The target is a PAN domain-containing protein from Xanthomonadales, and the sequence shown may be one domain of it. PAN domains are known for binding other proteins or carbohydrates.

Target sequence: MSIRYIAFAVLLAASVRAAFAQSPIPLEAGVDRPGSDMAEIALVDAAPQDCAALCAEHPECKAFTFVAAGIQGDSAVCWLKNAVPTPVVSDCCTSGVRDAGWVWGVDRPGSDYRDFDLDQEDPALCQQACLEDAACQAFTYVRPGLQGDAPRCWLKEAVPAPMTSDCCASGILDRRQ

The site joins a strand (A39 to L43, with L80 nearby), a loop (V44 to A46), a helix carrying D50, A53, L54 and E57, and the loop after it (H58 to E60). It is greasy around I41, L54 and L80, and acidic at D45, D50 and E57. The binder is a 71-residue minibinder that meets it mainly through helix 2, helix 4 and the loop before helix 4.

Starting binder: MKNKYFDELFKLGKISLEDMEEFFKEEYGYPFKEFRDNPHYEPATDRFYAVWERIIYRQYLKWKERKEKKQ

Folding the sequences together gives this model.
Amino acid sequence: MSIRYIAFAVLLAASVRAAFAQSPIPLEAGVDRPGSDMAEIALVDAAPQDCAALCAEHPECKAFTFVAAGIQGDSAVCWLKNAVPTPVVSDCCTSGVRDAGWVWGVDRPGSDYRDFDLDQEDPALCQQACLEDAACQAFTYVRPGLQGDAPRCWLKEAVPAPMTSDCCASGILDRRQ
Amino acid sequence: MKNKYFDELFKLGKISLEDMEEFFKEEYGYPFKEFRDNPHYEPATDRFYAVWERIIYRQYLKWKERKEKKQ
């Protein structure tokens, strides 16, 4: 007997709730986002997912940084943010962006019509370029050091299937309404 | 409503004030009363505080299990 059948039979609400609770803000492992702090929350024996869940439920939270225990004190620290700071590579930390419009760890190979280097390590620049070009429906940001020293932006005229890859952050543009 | 999740746990006997003060002192280093009396609470943040309280309760259960195993 599958959990899906029990969830359907037991609960029109509770099993649906549990399934949806497994969809937190995506984690940016090894990334700090310094600045724009709105709350500092000490968390004992915690994981980055806890900070993501707190951010997801705070009406003003747009991003977070989870600092591992032993760096800013004995406990981990969850920094909630009311804006989205520029990312910085750092082993201390796991960050996340609420409704960023892109997902780290995902490549979308194919449908490329334009590609170029970015001046900063920020997928938002790739997203903006996609937004500014009417032909663009999706984009992939590639980390520096993989296709040259600079980070690279790939603009796509369709939406290719996703593929798990540490290289990249990908997004789909929603131009409706 | 402020502290809604913890109020239910108190009502069900799943936590006590004595245990929560000991837990906070040992693990967070500040009184549970300071958490309860949080000045930043607003009705719009009800779900945020509920999630925070659930995270704390999960950590409390792990702390209580460790205390019981150590005798």

Structures and outcomes here are computed, not measured, so experiments could disagree.

The first candidate makes two changes in helix 4 of the starting design: F48M and R58H. What happens to computed binding?

Result: It goes down by a large margin, and the starting design stays the best design so far. Binder F48 lies against target I41, L54, H58 and L80, while R58 forms a salt bridge with D50. The model finds no trustworthy placement for the candidate, so its new contacts can't be read. One likely factor is charge: histidine is mostly neutral and pairs less well with an aspartate than arginine does.

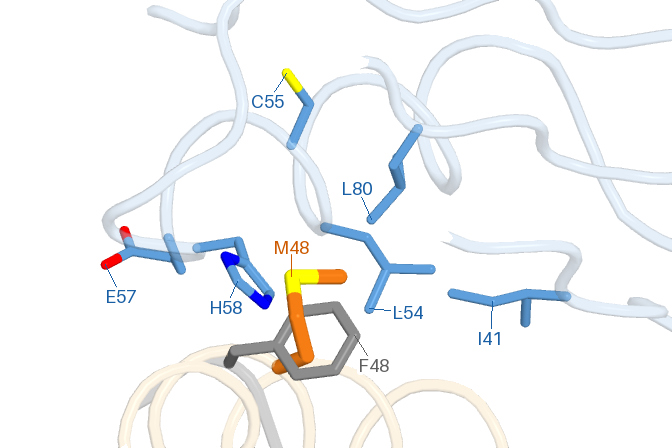
Close-up of F48M, with the variant laid onto the earlier design's pose: old side chain gray, new one orange, and target residues including I41, L54, H58 and L80 blue. Each close-up shows one of several predicted models, with close polar atoms joined by dashes; only those that persist from model to model count as bonds in the text.

The next candidate combines Y28F in helix 2 with I55T and R58H in helix 4. Is the trio helpful, harmless or harmful?

Result: It is predicted to be very harmful, and the starting design stays in front. Y28 rests on target V44, I55 covers D50 and L54, and R58 pairs with D50. Again no reliable pose emerges. Threonine is more polar than isoleucine, which may suit the surface of L54 poorly, but the three changes can't be separated.

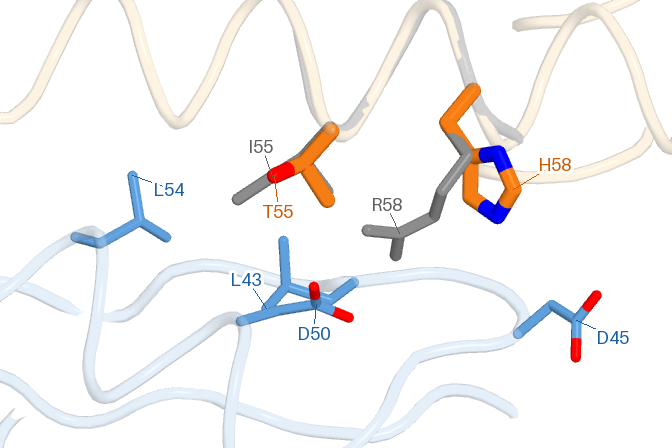
Close-up of I55T and R58H, with the variant laid onto the earlier design's pose, near target L43, D45, D50 and L54.

Suppose Y28W, in helix 2, is paired with A44F, in the loop before helix 4. Do two larger aromatic side chains help?

Result: No, computed binding falls sharply and the best design so far is unchanged. Y28 sits on target V44, and A44 only grazes P59. The candidate has no dependable pose. Tryptophan's extra bulk may be hard to fit at position 28, though A44F could equally be to blame.

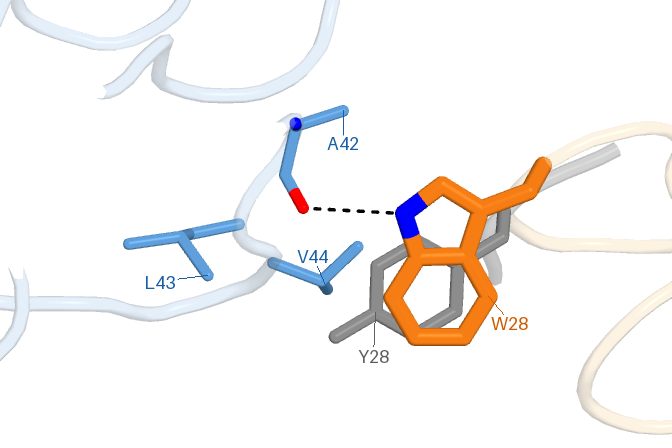
Close-up of Y28W near target A42, L43 and V44.

Now E27N in helix 2 joins R47K and R58I in helix 4. What follows?

Result: Computed binding goes down a great deal, so none of these changes is kept. N27 still touches target V44, as E27 did. K47 stays against E57 but loses R47's salt bridge with it, and I58 loses the salt bridge with D50, leaving no steady contact. Y28 gains A42 and F48 gains E57, evidently too little to compensate. The likeliest reason is lost charge pairing on an acidic surface.

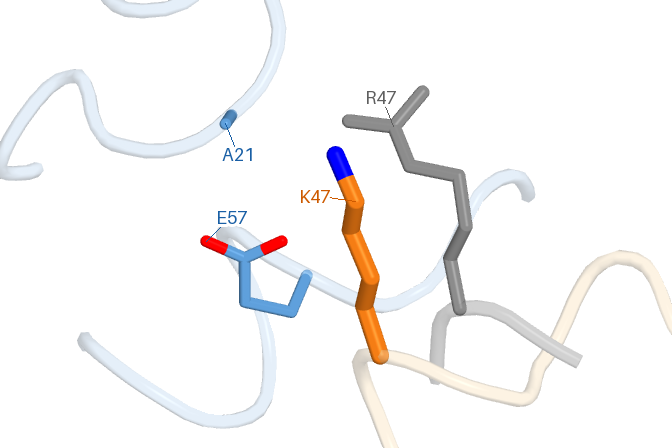
Close-up of R47K near target A21 and E57.

The following candidate carries F48V and R66A, both in helix 4. Can a smaller greasy side chain stand in for phenylalanine?

Result: Apparently not, as the pair is predicted to be strongly harmful, and the starting design remains the best. The binder shifts on the target. V48 touches E57 and H58, but F48's contacts with I41, L54 and L80 are gone. R66 only brushes D45 beforehand, and A66 doesn't reach the target. Valine probably covers too little of the greasy patch.

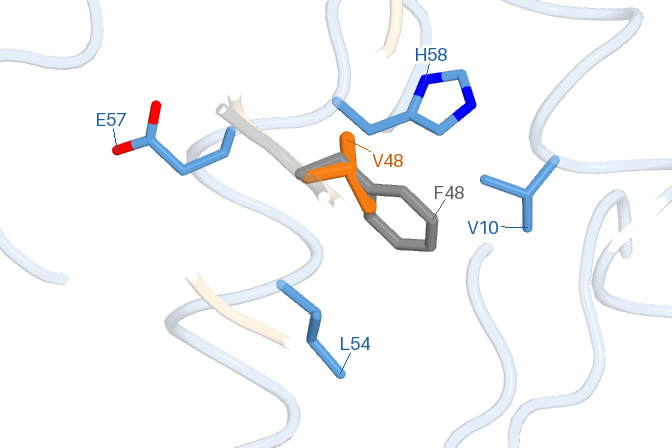
Close-up of F48V, with the old binder laid onto the new pose, near target V10, L54, E57 and H58.

Consider L12E in helix 1, P43G in the loop and Q59S in helix 4. Where does this candidate land?

Result: Computed binding goes up, and all three changes are carried forward in a new best design so far. Position 12 touches nothing before or after. G43 lightly meets target H58, P59 and E60, which P43 did not. Q59 lies on V44 and D45, whereas S59 keeps D45 and adds a hydrogen bond to it. The pose also shifts: Y41 now reaches A39, I41 and the backbone of E40, while T45 loses H58 and K62 loses its salt bridge with D45. Serine's small polar side chain suits an acidic neighbor, but no single change can claim the gain.

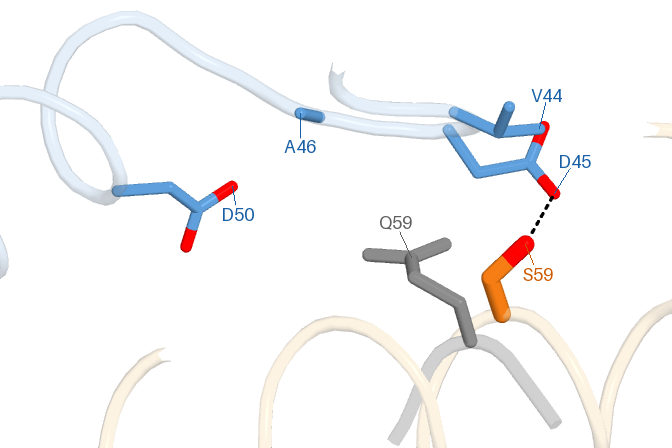
Close-up of Q59S near target V44, D45, A46 and D50.

On this new base, try E27D in helix 2 and V51F in helix 4. Better or worse?

Result: Worse; computed binding goes down, and the best design so far keeps E27 and V51. D27 gives up the contact with target V44 and sits near D45, which has the same charge. F51 holds A53 and gains E57 but loses L54. Elsewhere, T45 loses its hydrogen bond to the backbone of E57, and W52 loses L54. A bulky ring may simply be too large beside small A53.

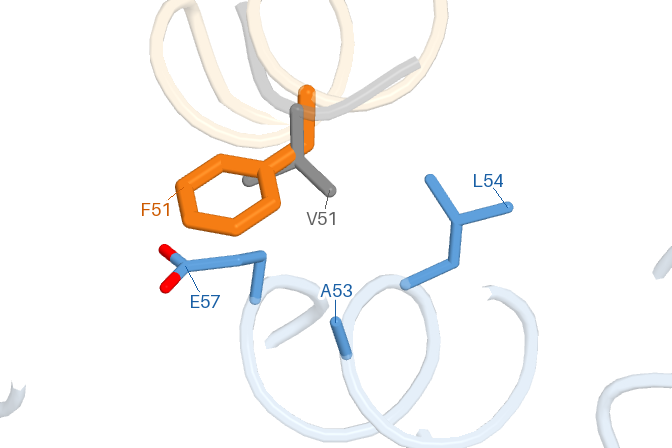
Close-up of V51F near target A53, L54 and E57.

What if P39T, in a loop, comes with W52L, in helix 4?

Result: The pair is predicted to be helpful, and both changes join the best design so far. Position 39 has no steady target contact either way. W52 covers I41 and L54, while L52 keeps only L54. The side chain of Y41 also loses its hydrogen bond to the backbone of E40, and S59 no longer rests on D45. These contacts shrink rather than grow, so they don't explain the gain.

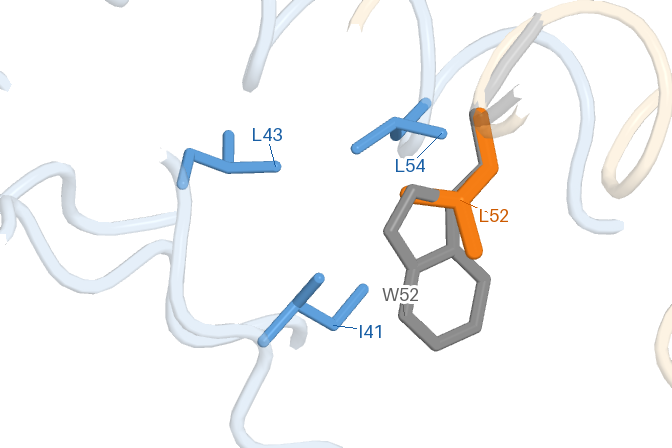
Close-up of W52L near target I41, L43 and L54.

The next candidate changes three places: S16T and P31S in loops, and E26D in helix 2. Does anything move?

Result: Hardly; the changes are predicted to be harmless, with computed binding about level. They are not carried forward. None of these positions steadily touches the target before or after, which probably explains the flat outcome.

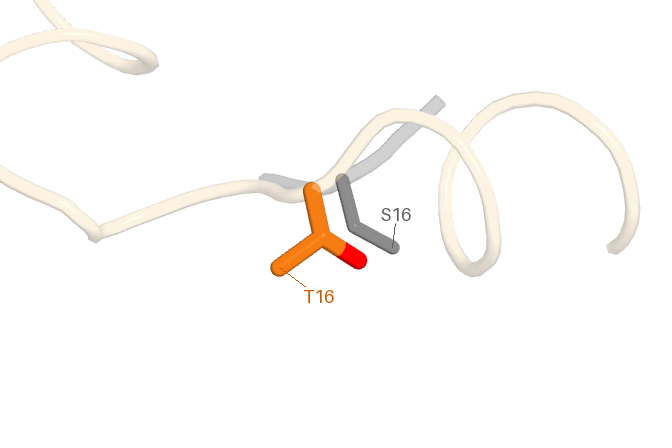
Close-up of S16T, where no target residue is close enough to be drawn.

Here E27W in helix 2, G43L in the loop and F48N in helix 4 arrive together. What is your guess?

Result: Computed binding drops steeply, and the best design so far stands. E27 touches target V44 despite lying close to like-charged D45, G43 grazes H58, P59 and E60, and F48 now covers L54, E57, H58 and L80. With the changes, the model trusts no pose. Polar asparagine is a poor match for L54 and L80, which may be part of the trouble.

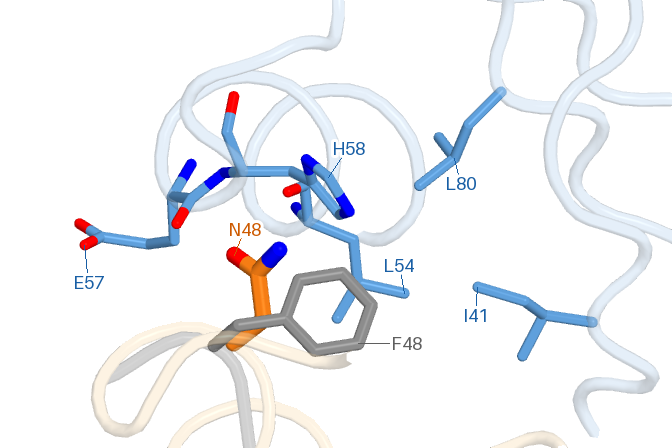
Close-up of F48N, with the variant laid onto the earlier design's pose, near target I41, L54, E57, H58 and L80.

Two contact residues shrink in this candidate: Y41V in the loop and V51A in helix 4. How costly is that?

Result: Not noticeably; computed binding stays about the same, and the best design so far is kept. Y41 rests on target A39 and I41, while V41 only skims A39 and H58. V51 covers A53, L54 and E57, but A51 just brushes L54 and E57. Y28 gains a hydrogen bond to the backbone of V44, which may offset some of the loss.

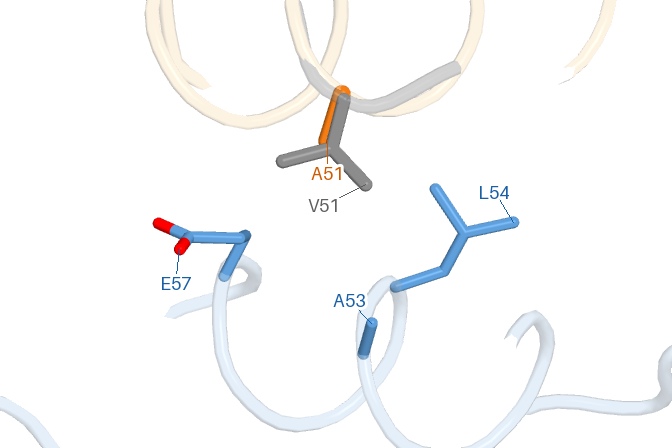
Close-up of V51A near target A53, L54 and E57.

How does the design take E42D in the loop with L52M and I55V in helix 4?

Result: Poorly, since the set is predicted to be harmful and is dropped. E42's backbone hydrogen bond to target H58 disappears. M52 keeps L54 and adds I41, while V55 holds D50 and gains L43 but loses L54. The pose shifts, and Y41 comes away from A39 and I41. Y28 gains a hydrogen bond to the backbone of V44, and S59 settles on D45. Valine is smaller than isoleucine, which fits the lost contact with L54.

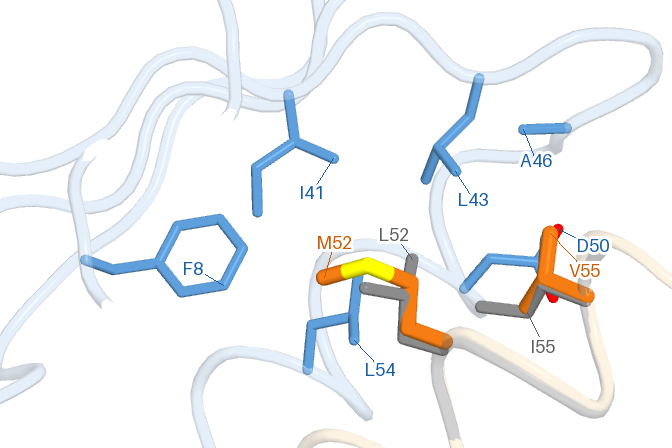
Close-up of I55V and L52M, with the old binder laid onto the new pose, near target F8, I41, L43, A46, D50 and L54.

E27I in helix 2 removes a negative charge, and F48Y in helix 4 adds only a hydroxyl. Is this a gentle pair?

Result: No, it is predicted to be very harmful, and the best design so far does not change. I27 still touches target V44, and Y48 keeps L54, E57, H58 and L80. The losses lie elsewhere: Y41 leaves I41, S59 loses its hydrogen bond to the backbone of V44, and R66 loses its salt bridge with D45. The added hydroxyl may sit badly among greasy neighbors, even with every listed contact of position 48 intact.

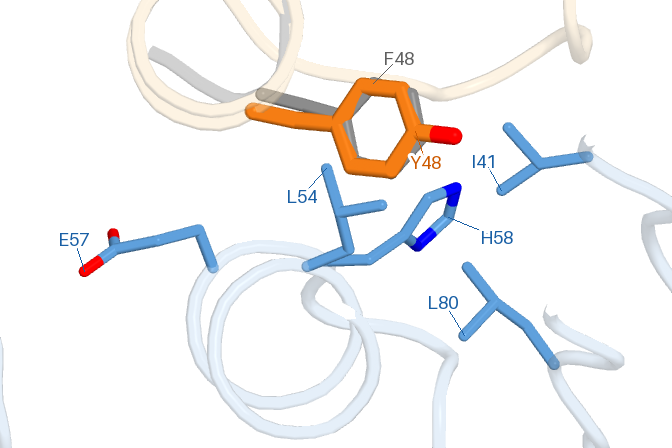
Close-up of F48Y near target I41, L54, E57, H58 and L80.

Next come G43P in the loop and I55L and R66Q in helix 4. What does the model say?

Result: Computed binding goes far down, and the changes are discarded. P43 loses G43's light touches on target H58, P59 and E60. L55 keeps D50 and L54 and even adds L43, but Q66 loses the salt bridge with D45. The pose shifts, Y28 trades V44 for a hydrogen bond to the backbone of A42, and Y41 leaves A39. Neutral glutamine can't replace arginine's charge pairing, a plausible part of the drop.

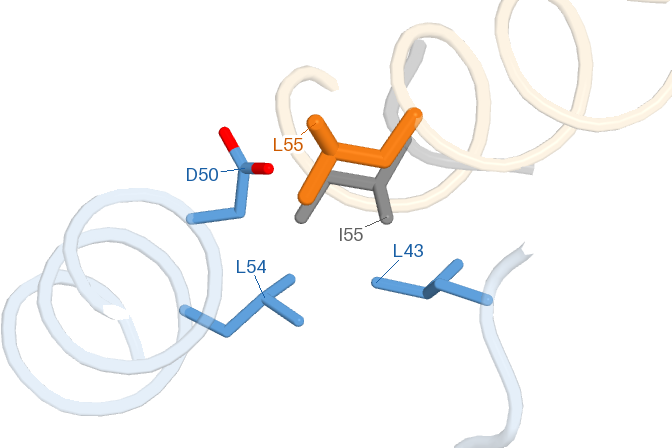
Close-up of I55L, with the old binder laid onto the new pose, near target L43, D50 and L54.

A further candidate brings Y28W in helix 2 together with L52G and I55S in helix 4. Can helix 4 spare those greasy side chains?

Result: It seems not, for computed binding falls by a large margin and the best design so far holds. Y28 covers target A42 and V44, L52 covers L54, and I55 covers D50 and L54. No believable pose remains. Glycine has no side chain to cover L54, and serine is small and polar, so the greasy contact is probably weakened.

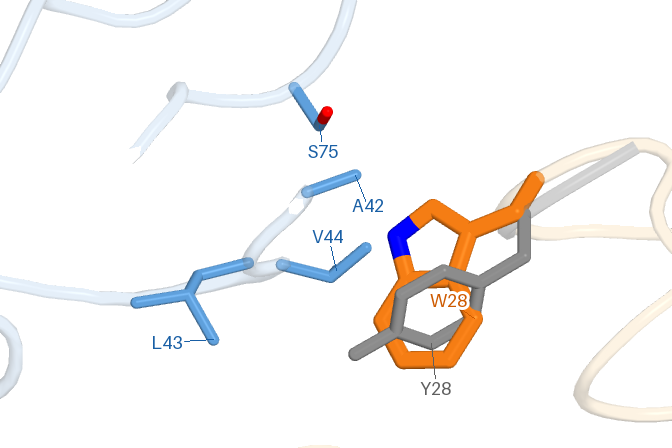
Close-up of Y28W, with the variant laid onto the earlier design's pose, near target A42, L43, V44 and S75.

That was the last candidate. The best design overall is the start plus L12E, P43G, Q59S, P39T and W52L, and it is predicted to bind far better than the start.

Final binder: MKNKYFDELFKEGKISLEDMEEFFKEEYGYPFKEFRDNTHYEGATDRFYAVLERIIYRSYLKWKERKEKKQ

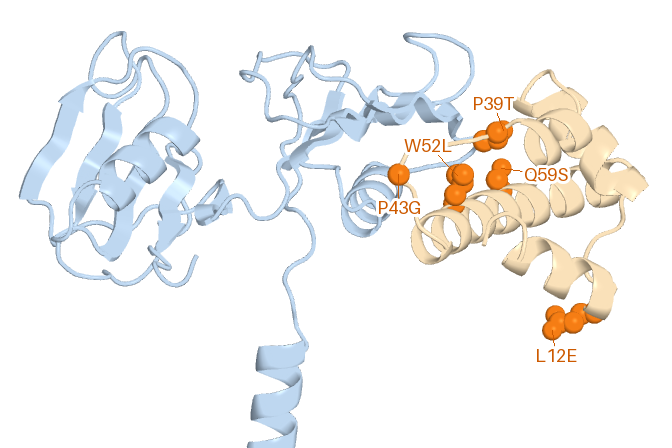
The whole final complex, with the target pale blue, the binder pale orange, and the side chains that differ from the start shown as orange spheres.

What, then, does this target want from a binder? The predictions favor a greasy core on helix 4, flanked by positive charge. Position 48 favors phenylalanine: M, V, N and Y all come with large losses, though always alongside other changes. Position 55 favors isoleucine, since T, V, L and S all appear in losing sets. At 52, leucine arrives with a gain, while M and G appear in losing sets. At 51, a small greasy residue seems enough: alanine is tolerated alongside Y41V, whereas phenylalanine is in a harmful pair.

Around that core, arginines at 47, 58 and 66 face target E57, D50 and D45, and every set that replaces one of them loses badly. In helix 2, Y28 and E27 are best left alone, even though E27 sits near like-charged D45; no replacement tried there appears in a gain. In the loop, glycine at 43 belongs to a helpful set, while leucine and proline do not, and serine at 59 suits D45. The predictions advise against polar side chains in the greasy core, lost arginines and added bulk at 28 or 51. Because most changes came in company, these are leanings, not proofs.